# Reading mutations in a minibinder for a glycolipid-binding domain protein

The target is a glycolipid-binding domain-containing protein from Actinomycetes.

Target sequence: MDSERYQWRGEDDPSRVDTAYVRFRNSGLRAHGSSVTQQYTLSWTLDVGDGWVTNHLRVRSLGKGWSRSLDLRRGGDAAWRATVTQTGAIQRWADPGLDDDTDLSDALDCDLGLCPVTNVMPIRRLDLHRRDRDEEQLTAAWVDVPSLQVRRERQHYGSHDRTGKRTVTYANEDRSFSADLSVDHDGMVVDYPGLAWRFYADA

Starting minibinder sequence: MSALEERYRELAERAAKAVKKLEASIARREAEGDFSDEADMEDRASIIALSYSLSRYGPAGLGPEMEEQVERLEELVERVLSR

The predicted pose of the binder on its target:
């Protein structure tokens, strides 16, 4: 089964281009992609299992004089585990990875920061691309880019089509950021206001 | 064409070959029902990302800003093609 290719340009950073290759399954996906800016090159791979539940996210980021990597797994016991590397100059960012005291036991999804792909798991699991849903609070293993710090983040998802376009409503935990996402029939983000807009998808 | 431009062009050609080799490996394993291709997937993703960065910023004379990315790409490509 062939991968679908997508590309987005950063709205907040016009130098950023995200590319993803996604192979959808009935209730999961395998994907890989990149985020390239003037400051760093980031690559990732993602495996999502039955029920749109994250199995495994790998991320590498590389910039001038520094590199970081994250291997983030959700096991069958619902425990999240992270292995990290970092080399080079100390950055003003947090260290990569997941602190031992972070409780992700109710998280089903990773959310790779700035990446339009990882919204697809809650969208598909809650059928937001097809049905209207009142806002629901979910927990994510949120991954900051480019630091690769992992945090617990509660997120708000809902959906409607009042404007004639399938819209997924999204907000972070304290609603300091919110956006009305436009999505295609696969649930893949087309327009993420304030973050990215899609300029390429396979037909 | 400068020596740097030749280096980047040659590297891009070799990266494309490395990606094709990895794609063939992944496709062969998956056709056999083997989905333990995570390392090849990661290498493919890294090479594509670094190749794109090089194509976008390399010719613009971003020398020192790009050196780590170029060196990493060279290392990955050589490792893949030497298998």
């Amino acid at each position: 089964m062939d991968s679908e290719r997508y590309q987005w340009r950063g709205e907040d950073d016009p130098s950023r281009v995200d590319t993803a290759y996604v192979r959808f399954r009935n209730s999961g996906l395998r994907a890989h992609g990149s985020s390239v800016t003037q400051q760093y090159t980031l690559s990732w791979t993602l495996d999502v299992g039955d029920g749109w539940v994250t199995n495994h996210l790998r991320v590498r980021s590389l910039g001038k004089g520094w590199s970081r990597s994250l291997d983030l797994r959700r096991g069958g016991d619902a425990a999240w585990r992270a292995t990290v590397t970092q080399t080079g100059a100390i950055q003003r960012w947090a260290d990569p990875g997941l602190d031992d005291d972070t409780d992700l036991s109710d998280a089903l999804d990773c959310d790779l920061g700035l990446c339009p792909v990882t919204n697809v798991m809650p969208i598909r699991r809650l059928d937001l691309h097809r049905r209207d849903r009142d806002e629901e609070q979910l927990t994510a293993a949120w991954v900051d880019v480019p630091s690769l710090q992992v945090r617990r983040e509660r997120q708000h998802y809902g959906s409607h089509d009042r404007t004639g376009k399938r819209t997924v409503t999204y907000a972070n935990e304290d609603r300091s950021f919110s956006a009305d996402l436009s999505v295609d029939h696969d649930g893949m983000v087309v327009d993420y206001p304030g973050l990215a807009w899609r300029f390429y998808a396979d037909a | 064409m400068s020596a740097l431009e030749e280096r980047y062009r040659e590297l891009a050609e070799r990266a494309a070959k490395a990606v094709k080799k990895l794609e063939a490996s992944i496709a062969r394993r998956e056709a056999e029902g083997d989905f333990s291709d995570e390392a090849d997937m990661e290498d493919r993703a890294s090479i594509i990302a670094l190749s794109y960065s090089l194509s976008r910023y390399g010719p613009a004379g971003l020398g020192p800003e790009m050196e780590e990315q170029v060196e990493r790409l060279e290392e990955l490509v050589e490792r893949v093609l030497s298998r």

Every structure and binding outcome here is predicted by computation, and none has been measured.

## 1. Y57L

The starting design is our first reference. Its Y57, on helix 2, hydrogen-bonds to the backbone of target S15 and rests against target V36, T37 and Q38. Where does Y57L stand relative to the reference?

Prediction: Far behind it.

No reliable binding arrangement emerges. Leucine lacks both the hydroxyl and the broad ring of tyrosine, and either loss could matter. We keep Y57.

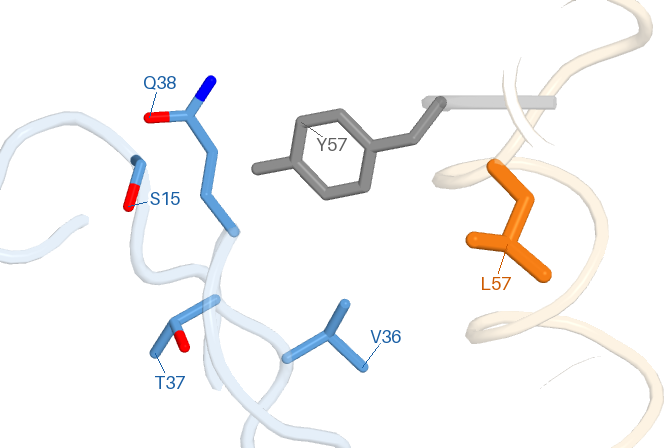
Y57L on the earlier pose near target S15, V36, T37 and Q38, with the old side chain gray, the new one orange and target residues blue. Throughout, dashed lines are the polar contacts of just the one model drawn; the description keeps to bonds found in a majority of the models.

## 2. L50I and Y57L

Binder L50, also on helix 2, leans on target T41, while Y57 meets target S15, V36, T37 and Q38. What does pairing L50I with Y57L do to affinity?

Prediction: It reduces it sharply.

The binder again cannot be placed with confidence. Y57L does that by itself, so we learn little about isoleucine. Neither mutation is kept.

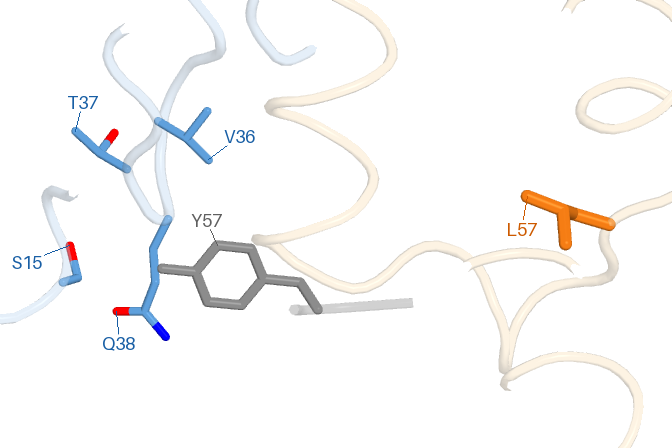
Y57L from this pair, laid onto the earlier pose beside target S15, V36, T37 and Q38.

## 3. L50K

Now binder L50 alone changes, from a hydrophobic neighbor of target T41 to a charged one. Is L50K likely to strengthen binding?

Prediction: No, it probably weakens it greatly.

There is no dependable complex to inspect. Lysine may be costly to bury, and its positive charge may be unwelcome on this arginine-rich target face. L50 stays.

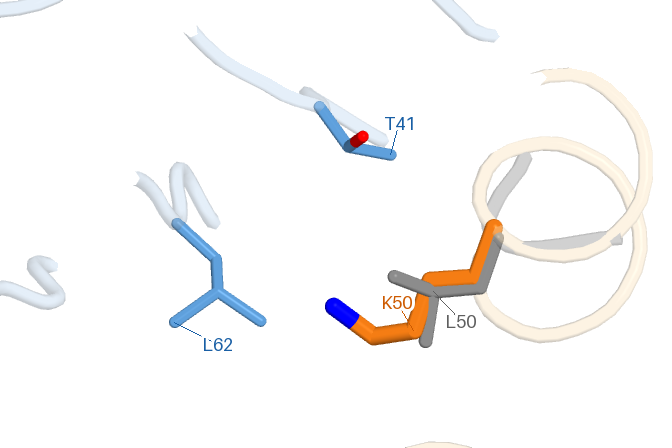
L50K on the earlier pose, with target T41 and L62.

## 4. R72M

On helix 3, binder R72 lies against target L62 and close to another positive charge, target R60. How does R72M compare with the reference?

Prediction: It comes out ahead.

M72 only grazes target R60, S67 and T87, so relief of repulsion is a plausible reason. The binder also shifts: its F35 meets target R23 and its L50 meets target L62, while its E30 and E42 lose salt bridges to target R30 and R60, respectively. This variant becomes the reference.

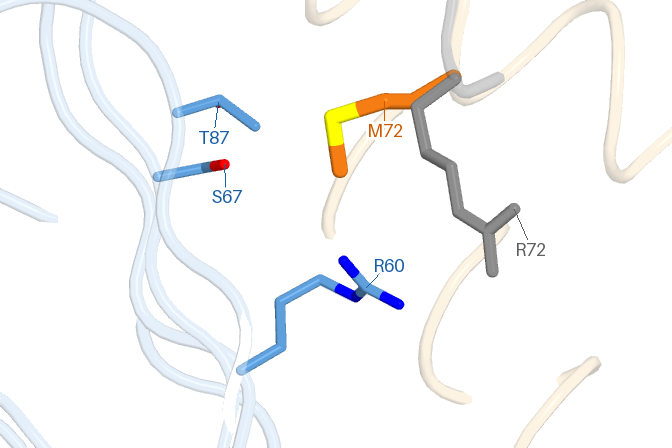
R72M near target R60, S67 and T87, with the old binder laid onto the new pose.

## 5. L50I and S51Q

Binder L50 now rests on target L62, and its helix 2 neighbor S51 has no consistent partner. What happens to affinity with L50I and S51Q?

Prediction: It falls steeply.

No trustworthy pose results. Isoleucine branches close to the backbone and might fit poorly, or the longer glutamine might intrude, but we cannot separate the two. The reference stands.

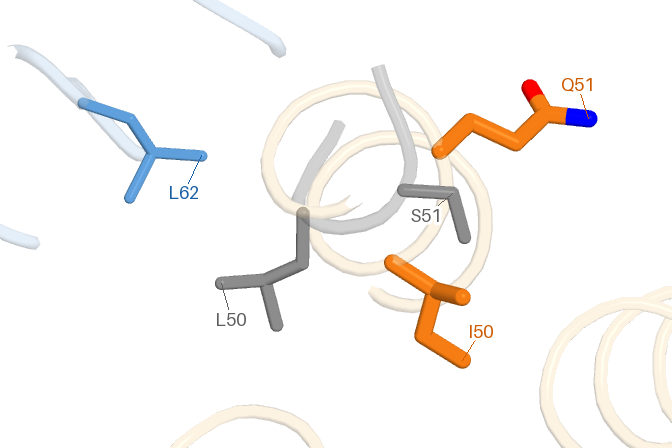
L50I and S51Q on the earlier pose, with target L62.

## 6. S46E

Binder S46, on helix 2, only just reaches target R60. Is S46E likely to strengthen binding?

Prediction: Yes, likely.

E46 lies along target R60 and forms a salt bridge with it. Glutamate appears to supply the reach and negative charge that serine lacks. S46E joins R72M in the reference.

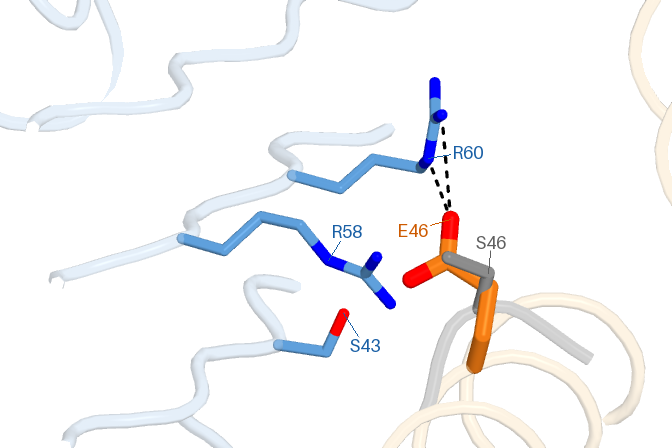
S46E with target S43, R58 and R60.

## 7. A49Y

The small binder residue A49, on helix 2, lightly brushes target T41, S43 and L62. Where would you place A49Y relative to the reference?

Prediction: Far behind.

The modelled binder finds no convincing seat. Alanine probably lets the helix lie close to the target's strands, leaving too little room for an aromatic ring. We keep A49.

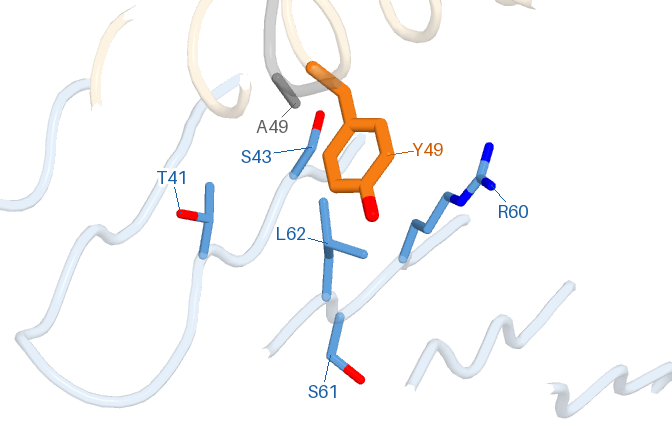
A49Y with target T41, S43, R60, S61 and L62.

## 8. S36E

Binder S36 sits in the loop before helix 2, in glancing contact with target R30. What does S36E do to affinity?

Prediction: It leaves it about the same.

E36 still only skims target R30, so a nearby opposite charge does not guarantee a salt bridge. Elsewhere, binder E38 nears the like-charged target D47, and binder E68 loses a hydrogen bond to target T87. The mutation is not carried forward.

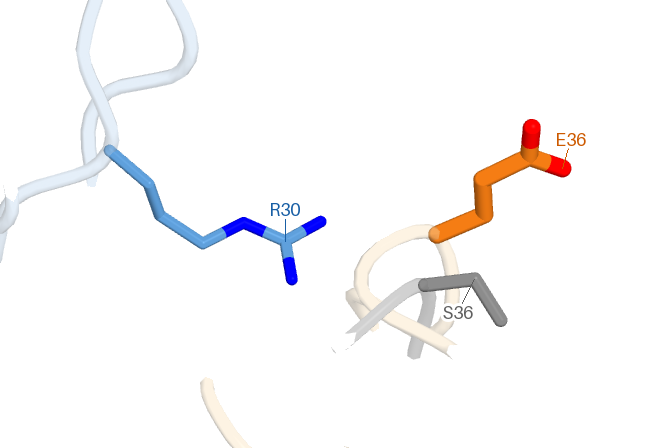
S36E beside target R30.

## 9. E46I and M72T

Binder E46 and M72 both press against target R60, and E46 also pairs with its charge. Are E46I and M72T together likely to strengthen binding?

Prediction: No, they probably weaken it severely.

The pose becomes uncertain. Isoleucine cannot form the salt bridge, and threonine has less reach than methionine. Yet an earlier reference docks with serine at 46, so the missing bridge is unlikely to be the whole story. Both mutations are dropped.

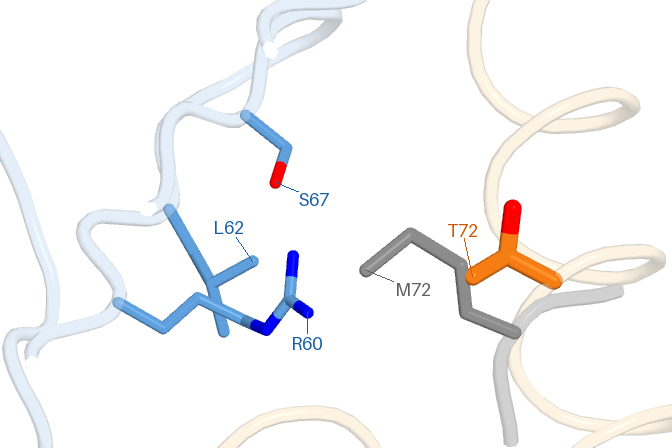
M72T on the earlier pose, with target R60, L62 and S67.

## 10. E38D

Binder E38, at the start of helix 2, forms a salt bridge with target R30. Where does E38D stand against the reference?

Prediction: Roughly level.

The shorter D38 keeps that bridge but sits near the negative target D47, while binder E65 gains a bridge to target K64. Retaining the charge may be what matters. The reference keeps E38.

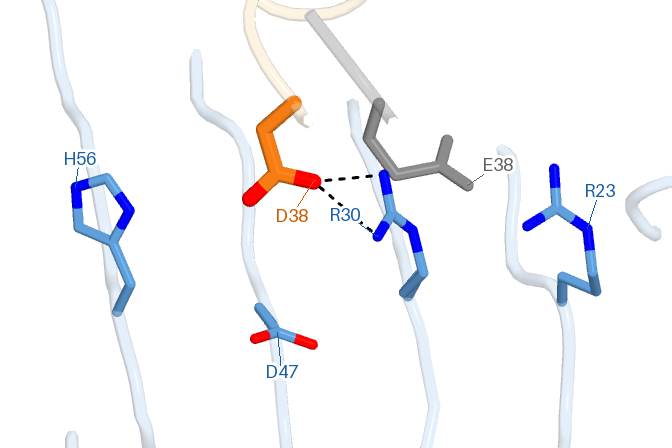
E38D with target R23, R30, D47 and H56.

## 11. S36T

Return to binder S36 and its faint loop contact with target R30. How does S36T affect affinity?

Prediction: It makes little difference.

T36 is just as marginal a partner for target R30, and binder E30 comes near the like-charged target D2. Serine, glutamate and threonine fare alike, suggesting that position 36 contributes little. S36 remains.

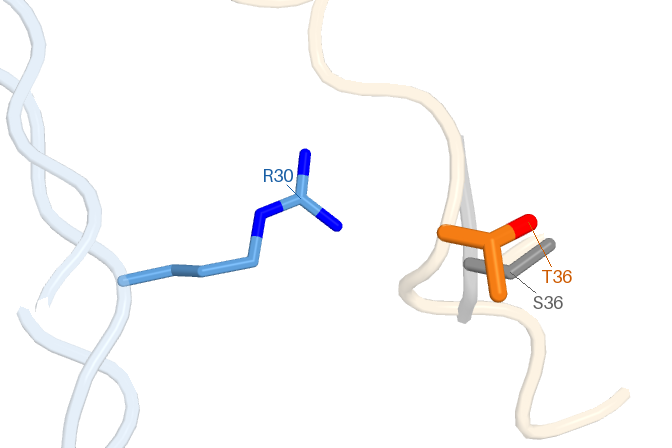
S36T beside target R30.

## 12. E42D

On helix 2, binder E42 lies against target T45 and R58, forming a salt bridge with the latter. Should we expect E42D to strengthen binding?

Prediction: Yes, probably.

D42 keeps both the packing and the bridge with target R58, and hydrogen-bonds to target T45. The binder resettles, bringing its E30, R44 and I48 to target R30, H32 and Y21, respectively, while its L50 and S53 leave target L62. The shorter acid may permit a better seating of the helix. E42D enters the reference.

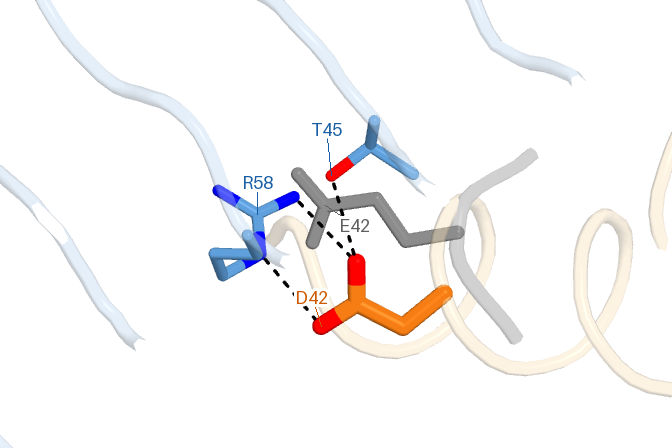
E42D with target T45 and R58.

## 13. E38Q

In this pose, binder E38 hydrogen-bonds to target H56 and nestles against target R58 in a salt bridge. How does E38Q rank against the reference?

Prediction: Far behind it.

Q38 turns to target R30, with packing and a hydrogen bond. The binder moves, its R44 and A45 lose their packing with target H32, and its E30 loses the bridge to target R30. Since aspartate is tolerated in an earlier reference, negative charge seems important here. E38 stays.

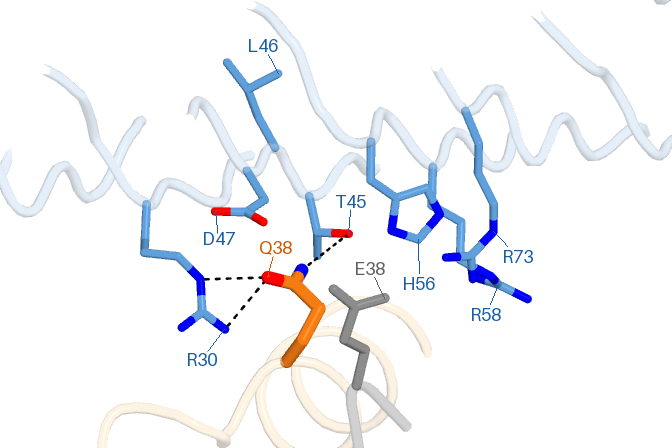
E38Q with target R30, T45, L46, D47, H56, R58 and R73.

## 14. A45E

Binder A45, on helix 2, tucks against target H32. What does A45E do to affinity?

Prediction: It reduces it greatly.

No credible complex forms. Although the target offers many arginines, this spot probably lacks the room for glutamate or leaves its charge buried without a partner. We keep A45.

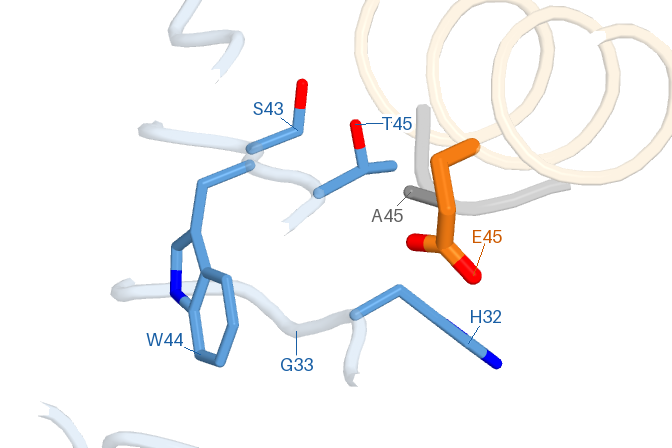
A45E with target H32, G33, S43, W44 and T45.

## 15. R44Y and E68D

Binder R44, on helix 2, rests on target H32 and hydrogen-bonds to it. Binder E68, on helix 3, hydrogen-bonds to the backbone of target G65. Are R44Y and E68D likely to strengthen binding?

Prediction: No, the pair is probably neutral.

Both hydrogen bonds go. Y44 still lies against target H32, while D68 just brushes target T87 and G88. In the shifted pose, binder F35, L50 and Y52 gain packing as A45 and I48 lose it, so gains and losses may cancel. The reference is unchanged.

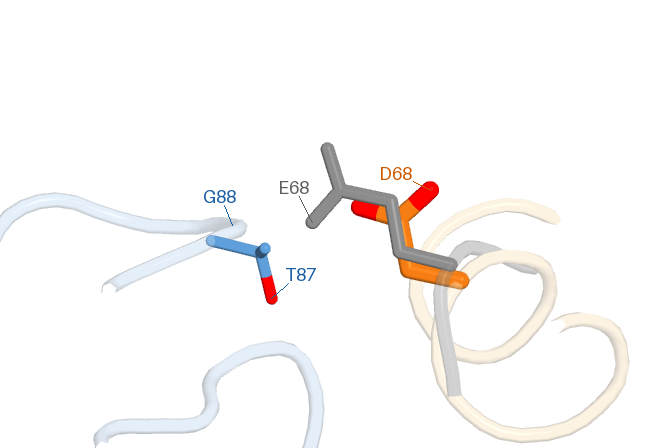
E68D near target T87 and G88, with the old binder laid onto the new pose.

## 16. A49I

Binder A49 now sits directly against target S43. Where does A49I stand relative to the reference?

Prediction: A long way behind.

I49 contacts target T41, S43 and L62, but the binder shifts and its R44 and A45 lose their hold on target H32. As with tyrosine, the extra bulk probably prevents close seating. A residue can touch more of the target while the whole design suffers. A49 stays.

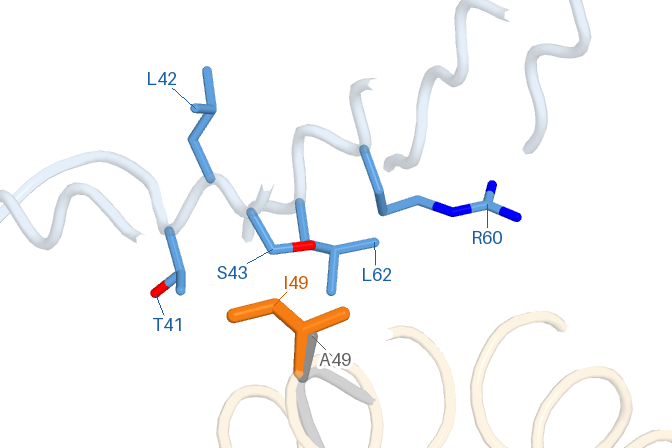
A49I with target T41, L42, S43, R60 and L62, the old binder laid onto the new pose.

## 17. D42W and R44L

Binder D42 hydrogen-bonds to target T45 and pairs with target R58, while binder R44 has packing and a hydrogen bond with target H32. What do D42W and R44L do to affinity?

Prediction: They raise it.

W42 spreads across target S43, W44, R58, V59 and R60, and L44 maintains contact with target H32. Binder E46 also gains a hydrogen bond to target S43. Broad aromatic packing may outweigh the lost polar bonds, and removing an arginine may suit this positive surface, but neither mutation is tested alone. Both are kept.

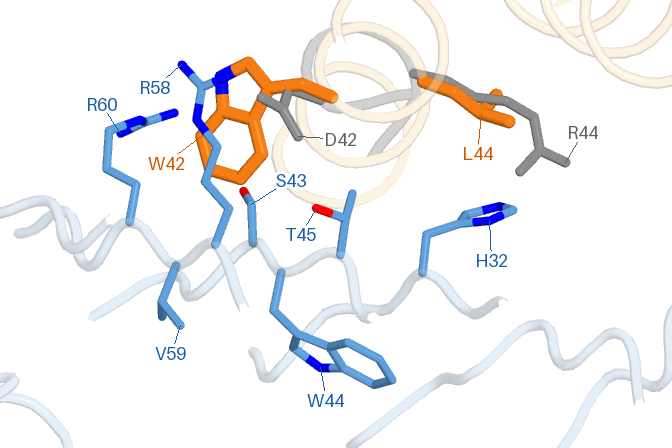
D42W and R44L with target H32, S43, W44, T45, R58, V59 and R60.

## What this target wants from a binder

The best design is variant 17, which differs from the start by E42W, R44L, S46E and R72M. It is predicted to bind far better than the starting design, with a confidently modelled interface.

Final sequence: MSALEERYRELAERAAKAVKKLEASIARREAEGDFSDEADMWDLAEIIALSYSLSRYGPAGLGPEMEEQVEMLEELVERVLSR

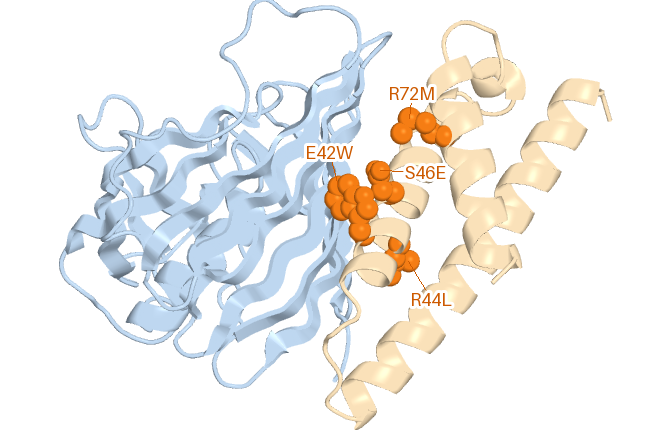
The whole final complex, with the target pale blue, the binder pale orange and side chains that differ from the start as orange spheres.

The predictions favor a binder that lays helix 2 closely across the target's strands and meets their arginines with acids. Binder E46 pairs with target R60, binder E38 with target R73, and binder E30 and D37 with target R30, although those last two positions are never varied. Placement matters: an added acid does little at binder position 36 and is strongly disfavored at 45.

For packing, they favor binder tryptophan at 42 together with leucine at 44, and uncharged methionine over arginine at 72. Binder Y52, S53 and R56 supply further hydrogen bonds, untested by mutation. Binder L50 and Y57 also look worth preserving, since every variant that changes them fares far worse, even though neither is among the final pose's main contacts.

The predictions argue against bulk at binder position 49, glutamate in place of the alanine at 45, lysine at 50 and loss of the negative charge at 38. Larger side chains seem welcome only where the helix can still sit close to the target.